A lone glutamate lies among valines and alanines on the strands that form this binding site on the sulfur carrier protein ThiS. Loops and the target's C-terminal tail border the site, and the binder is an 88-residue helical miniprotein. All structures and outcomes here are computed predictions, and none has been confirmed by experiment.

Target sequence: MQITINGETRSLAEGLDVAGLVAELGLTPDGIAVAVDHAVVARGRWQGRTLDDGAQVEIVTAMQGG

Starting binder: DGEVLAFLQRVTRRAARNESQEQQDAIAFVLKNLFYQNEHRIRRENPGISKAALRKALYKVVAELSERFLGKPPGYQDVKAEIEAKAQ

Predicted complex (target, then binder):
Amino acid sequence: MQITINGETRSLAEGLDVAGLVAELGLTPDGIAVAVDHAVVARGRWQGRTLDDGAQVEIVTAMQGG
Amino acid sequence: DGEVLAFLQRVTRRAARNESQEQQDAIAFVLKNLFYQNEHRIRRENPGISKAALRKALYKVVAELSERFLGKPPGYQDVKAEIEAKAQ
């Protein structure tokens, strides 16, 4: 399936969930948040939130003000 | 700046108030960090921007972020008009 991650399209395995995506990208769960089609997915919901073909994923990392 | 961020955080809490605490925290994290990313970009692209011009630009950022990320929680309709008024 094809997923857009932070504006860049990738081909990923069918049936992948948000937890699997984070792991595939080599990201640690600390200090990030994920939204799928602009719906924020809390960390406790990553497992089992299956990604559909064409999903738009935003991965947000911590940033300091100023 | 701090005034606009405080406004964003207040409308976020109101819009997401019926979500679980974990979901409210995740939404707040997303919006706060995207707000900072936009503030950094605006200041970088506009060195010497006045306080008033920055505030106006940041209220438009709040409106965009809110529509994008707060539109799913059902409480967004309670704050939508207030956000749009600030962004004019």
């Amino acid at each position: 399936m094809q997923i857009t991650i932070n504006g860049e399209t990738r081909s990923l395995a069918e049936g992948l969930d948000v937890a699997g995506l984070v792991a595939e990208l080599g990201l640690t769960p600390d200090g990030i948040a994920v939204a799928v089609d602009h719906a924020v997915v809390a960390r406790g919901r990553w497992q089992g939130r299956t990604l559909d073909d064409g999903a738009q994923v935003e991965i947000v990392t911590a940033m300091q003000g100023g | 700046d701090g005034e606009v961020l405080a406004f964003l955080q207040r409308v976020t809490r109101r819009a997401a108030r019926n979500e679980s605490q974990e979901q409210q925290d995740a939404i707040a994290f997303v919006l706060k960090n995207l707000f900072y990313q936009n503030e950094h970009r605006i200041r970088r692209e506009n060195p010497g921007i006045s306080k008033a011009a920055l505030r106006k630009a940041l209220y438009k950022v709040v409106a965009e972020l809110s529509e994008r990320f707060l539109g799913k929680p059902p409480g967004y309709q309670d704050v939508k008009a207030e956000i749009e008024a600030k962004a004019q």

The binder's helix 2 runs across the target's strands, from A42 and G44 at one end to the tail at the other. Helix 3 sits beside target H38. Each design edits the current lead, the best binder so far.

## Design 1

Making V11Q, V30F and F69Y in the starting binder produces tighter predicted binding. On helix 2, V30 reaches only target V40 and V60, whereas F30 also covers A33, V34, A35 and the glutamate, E58. That wider coverage probably drives the gain, though the edit is not isolated. Binder Y69 keeps target H38 but loses A35, and position 11 has no steady contact. All three edits carry forward.

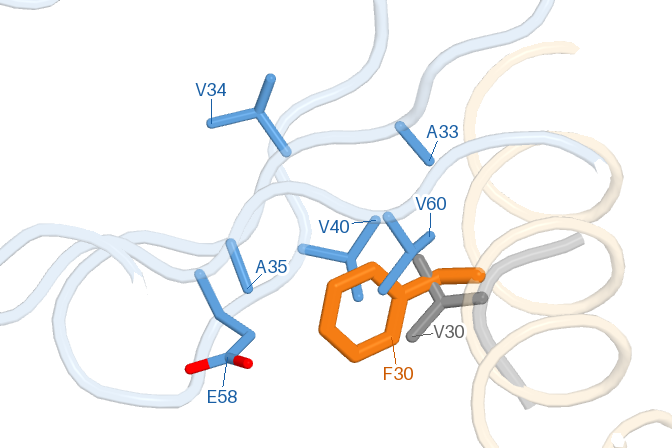
V30F beside target A33, A35, V40, E58 and V60, with the old side chain gray, the new one orange and the target blue. Each close-up shows one of several predicted models, with close polar atoms joined by dashes; only those that persist from model to model count as bonds in the text.

## Design 2

If the current lead is edited by A26Y and N33W, it is predicted to bind far less strongly. Y26 adds target R43, but W33 loses asparagine's hydrogen bond to the target M63 backbone, and binder Y36 slips off M63 and G65. The added bulk may dislodge the tail. Neither edit is kept.

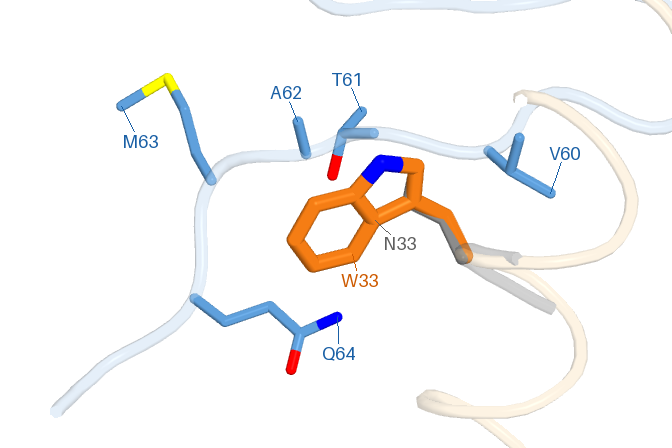
N33W beside target V60 through Q64.

## Design 3

With F29M, F30N, Y36T and H40E, modelled binding drops sharply. The binder cannot be placed reliably, so its new contacts are unknown. Removing three aromatic rings from helix 2 plausibly strips away much of its packing against the target's strands and tail. The lead stands.

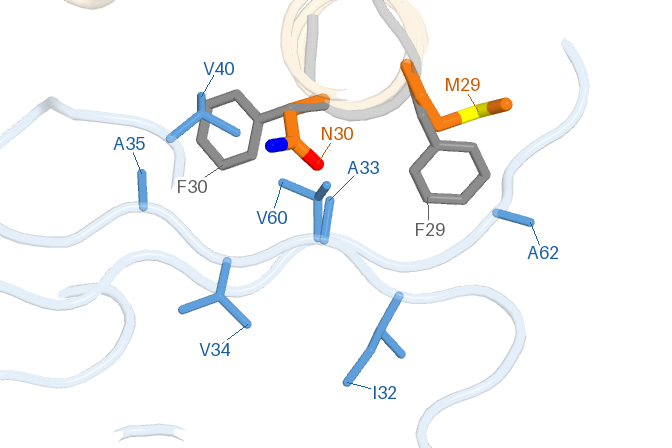
F30N and F29M, laid onto the earlier pose, near target I32, A33, V40 and V60.

## Design 4

Once A26V, F30W, N33M and Q37M are made, the predicted interaction is severely undermined. No dependable pose emerges. Methionine cannot replace N33's side-chain hydrogen bond to target M63, and tryptophan may crowd the strands, but neither can be singled out. The edits are dropped.

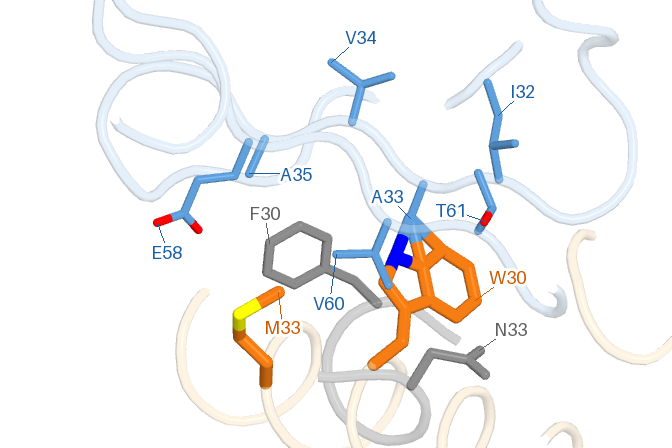
F30W and N33M near target A33, A35, E58, V60 and T61.

## Design 5

The I27T, F30W variant is likely to bind far less avidly than the current lead, by prediction. T27 only grazes target V40, where isoleucine packs. W30 keeps the ring's partners and adds target I59, and binder Y69 hydrogen-bonds to E58, but binder N33 leaves V60 and T61. Weaker packing at 27 or a shifted helix may outweigh the additions. The lead stands.

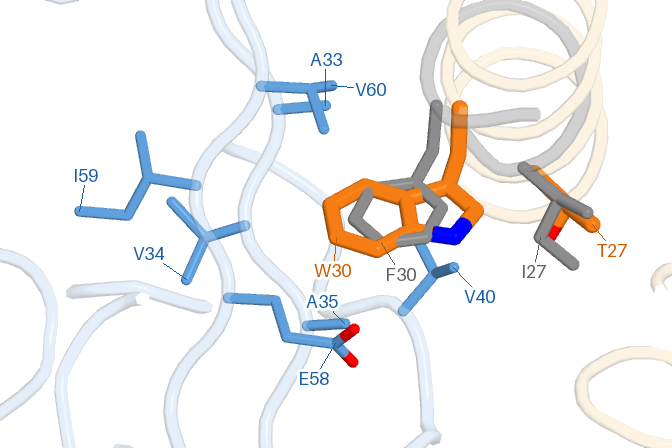
F30W and I27T near target A35, V40, E58, I59 and V60.

## Design 6

Compared with the current lead, Q23F with Y69R produces much looser predicted binding. The pose is uncertain. Phenylalanine cannot make Q23's hydrogen bonds to the target V40 and A42 backbone, and arginine removes the ring beside target H38. Either could matter, and neither is kept.

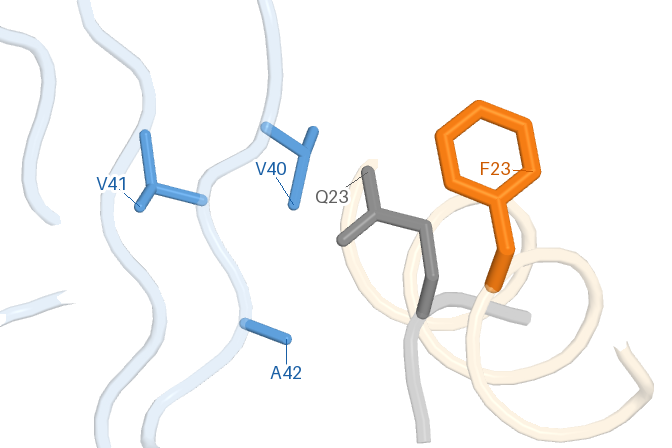
Q23F, laid onto the earlier pose, beside target V40, V41 and A42.

## Design 7

Edited by Y36S and R68K, the binder is expected to bind more strongly. S36 gives up tyrosine's packing along target M63, Q64 and G65. On helix 3, K68 still meets target H38, and Y69 gains A35. Helix 3 may settle better, but the contacts do not clearly explain the gain. Both edits carry forward.

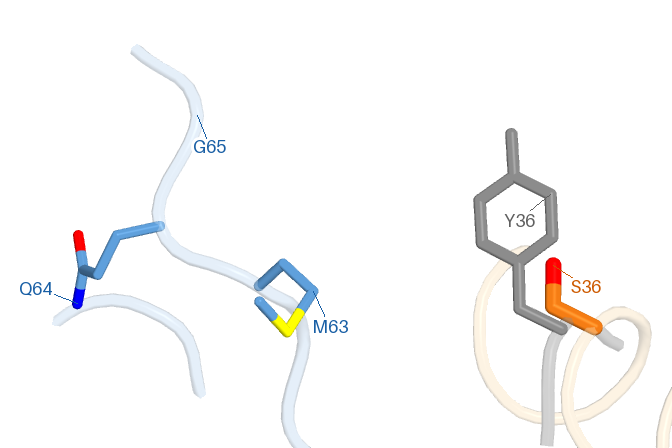
Y36S beside target M63, Q64 and G65.

## Design 8

With Q23L and F30V, computed binding drops. L23 trades hydrogen bonds for packing against target V40 and A42. V30 retreats to target V40 and V60, leaving A33, V34, A35 and E58. The missing ring is the likelier cause, consistent with design 1. The lead is unchanged.

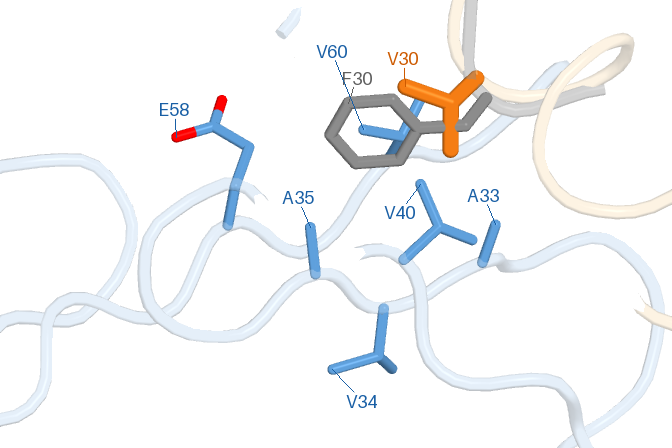
F30V beside target A33, V34, A35, V40, E58 and V60.

## Design 9

Once E22I, F29L and Y69N are made, the modelled interaction is greatly weakened. No trustworthy placement remains. Isoleucine cannot supply E22's hydrogen bond to the target G44 backbone, and rings disappear from beside target I32 and H38, so several anchors may fail together. The edits are discarded.

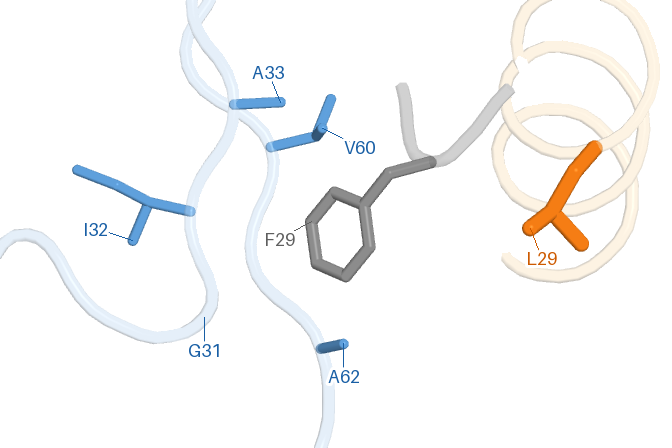
F29L, laid onto the earlier pose, near target G31, I32, A33 and A62.

## Design 10

The F30Y, K68R variant is predicted to bind far less avidly than the current lead. Y30 hydrogen-bonds to target E58 and keeps the ring's other partners. R68 stays against target H38, while binder Y69 loses A35. Burying a hydroxyl in this mostly nonpolar patch may cost more than the bond repays. Neither edit is kept.

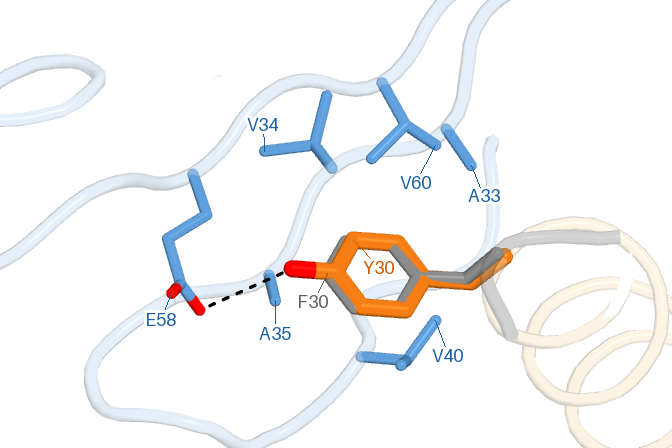
F30Y beside target A33, A35, V40, E58 and V60.

## Design 11

Introducing F30W, L34F and Y69N produces much looser computed binding than the current lead's. The new contacts are uncertain. Positions 30 and 34 both meet target V60 in the lead, so enlarging both may crowd it, while N69 offers target A35 and H38 less surface. The lead stands.

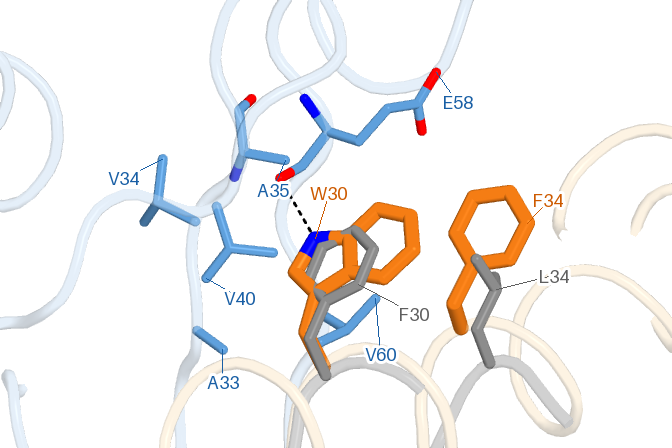
F30W and L34F near target A35, V40, E58 and V60.

## Design 12

If the binder takes E22A, F29V, L34R and K68T, it is expected to bind far less strongly. Its position on the target is unresolved. Three contacting side chains shrink, and a charge replaces the leucine against target V60, all plausible costs. None carries forward.

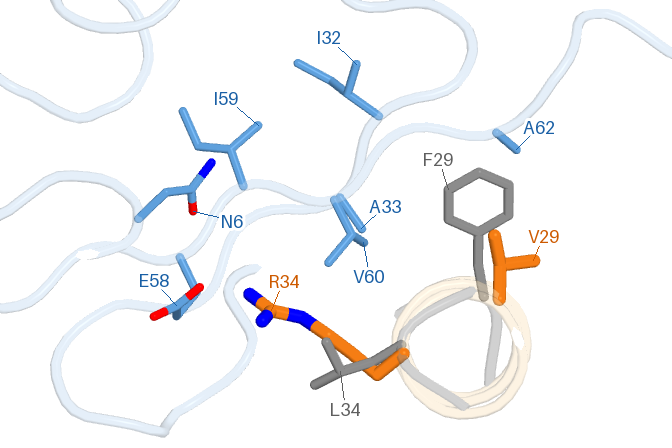
F29V and L34R, laid onto the earlier pose, near target I32, A33, E58 and V60.

## Design 13

With R17K, Q23E, Q37M and K68R, predicted binding falls steeply. E23 forms a salt bridge with target R45 but loses the V40 and A42 backbone bonds, perhaps a poor trade. Binder Y69 moves from target A35 to E58. Position 17 has no steady contact, 37 only brushes the target, and 68 keeps H38. The lead is unchanged.

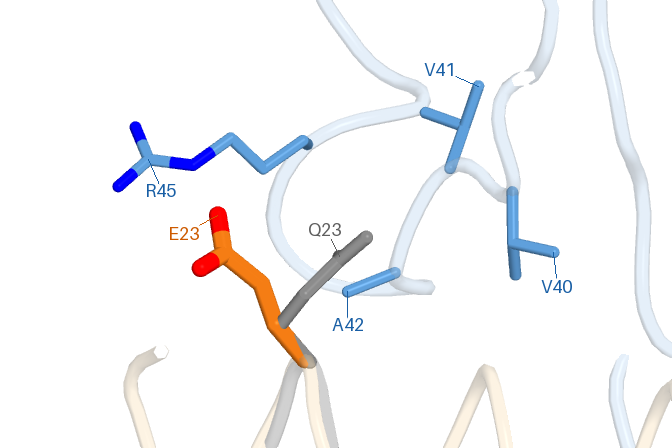
Q23E beside target V40, V41, A42 and R45.

## Design 14

Once E22R, F29W and L34Y are made, the computed interaction is badly undermined. No reliable pose results. Reversing the charge at 22 may break the bond to target G44, and the larger side chains may not fit around target A33 and V60. The edits are dropped.

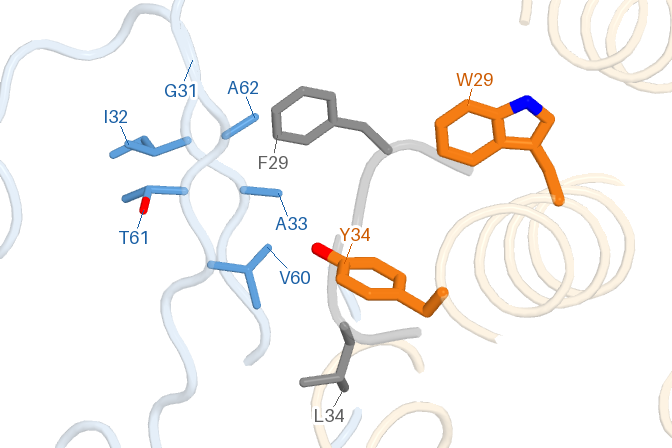
F29W and L34Y, laid onto the earlier pose, near target I32, A33, V60 and A62.

## Design 15

The Q23L, S36Y, K68R, P73I variant is predicted to bind more avidly than the current lead. L23 replaces hydrogen bonds with nonpolar packing against target V40 and A42, Y36 regains target M63, and R68 keeps H38. Loop position 73 makes no steady contact, but neighbouring K72 now hydrogen-bonds to the target D37 backbone, possibly because removing proline frees the loop. No single edit can take the credit, and all four carry forward.

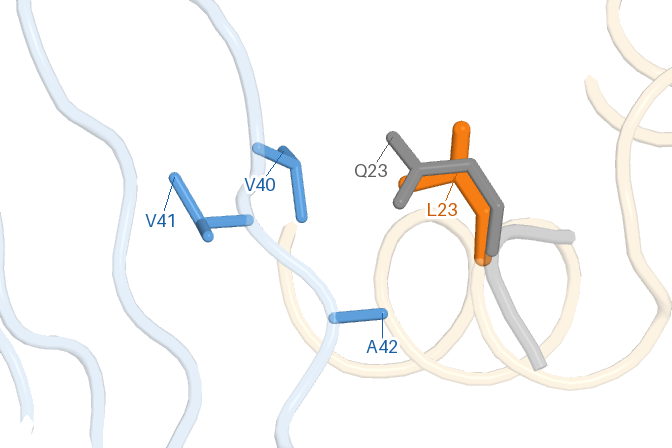
Q23L beside target V40, V41 and A42.

## Design 16

Compared with the current lead, Q9E with R68K produces roughly equivalent predicted binding. Position 9, on helix 1, has no steady contact either way. K68 lies against target H38 as arginine does, suggesting that either long basic side chain serves, and binder Y36 adds target Q64. The lead stays.

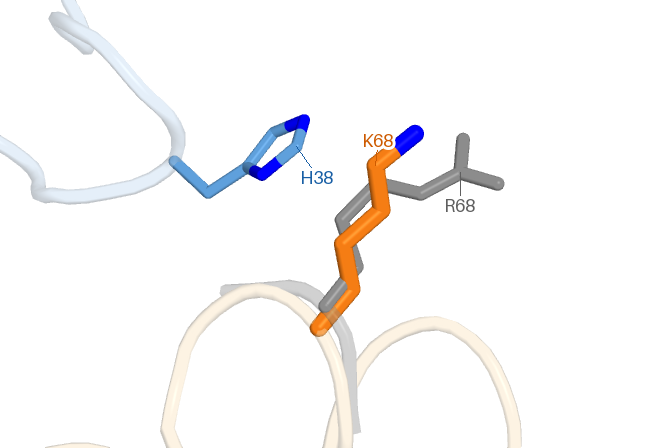
R68K beside target H38.

## Design 17

Edited by F29L and K72R, the binder is expected to bind less strongly. F29 spans target G31, I32, A33, T61 and A62, whereas L29 reaches only A33, and binder L23 also leaves V40 and A42. R72 preserves the bond to target D37, so the lost ring is the probable cause. Neither edit is kept.

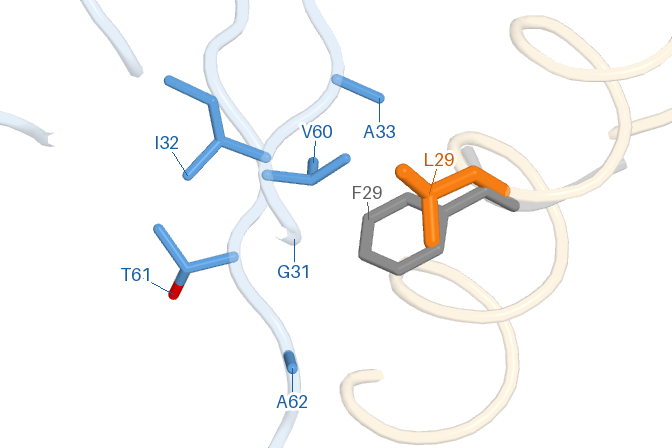
F29L beside target G31, I32, A33, T61 and A62.

## Design 18

With R68N and Y69Q, modelled binding drops sharply. The binder has no well-defined placement. These shorter polar side chains probably cannot reproduce helix 3's packing against target H38 and A35. The edits are discarded.

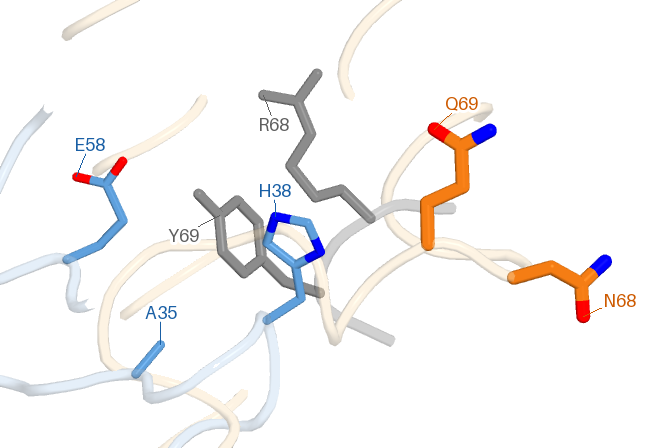
Y69Q and R68N, laid onto the earlier pose, near target A35, H38 and E58.

## What the predictions favor

Design 15 is the overall best, with far better predicted binding than the start. Its net edits are V11Q, Q23L, V30F, F69Y and P73I.

Final binder: DGEVLAFLQRQTRRAARNESQELQDAIAFFLKNLFYQNEHRIRRENPGISKAALRKALYKVVAELSERYLGKIPGYQDVKAEIEAKAQ

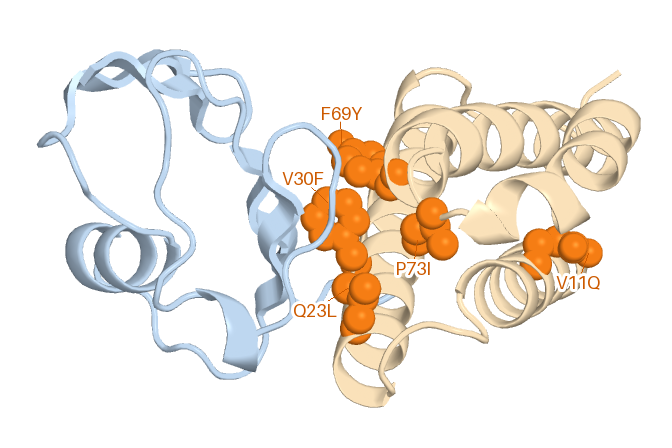
The final complex, with the target pale blue, the binder pale orange and side chains that differ from the start as orange spheres.

The predictions favor a helix carrying phenylalanines at binder positions 29 and 30, spread over the target's small nonpolar residues around A33 and V60. Aliphatic side chains flank them: L23 and I27 against target V40, and L34 against V60. Leucine at 23 appears in both a gain and a loss, so its own value is unsettled.

Around this core, binder E22, N33, H40 and K72 hydrogen-bond to the target backbone at G44, M63, Q64 and D37, respectively. Beside target H38, the favored designs have arginine or lysine at 68 and an aromatic ring at 69. Position 36 accommodates serine or tyrosine.

The predictions disfavor designs that shrink or enlarge either phenylalanine, add a hydroxyl at 30, put bulk or charge at 34, replace E22 or N33, or remove the ring at 69. These edits all come in combination, so their individual costs are inferred. An extra hydrogen bond to target E58 or a salt bridge to R45 does not by itself signal better predicted binding.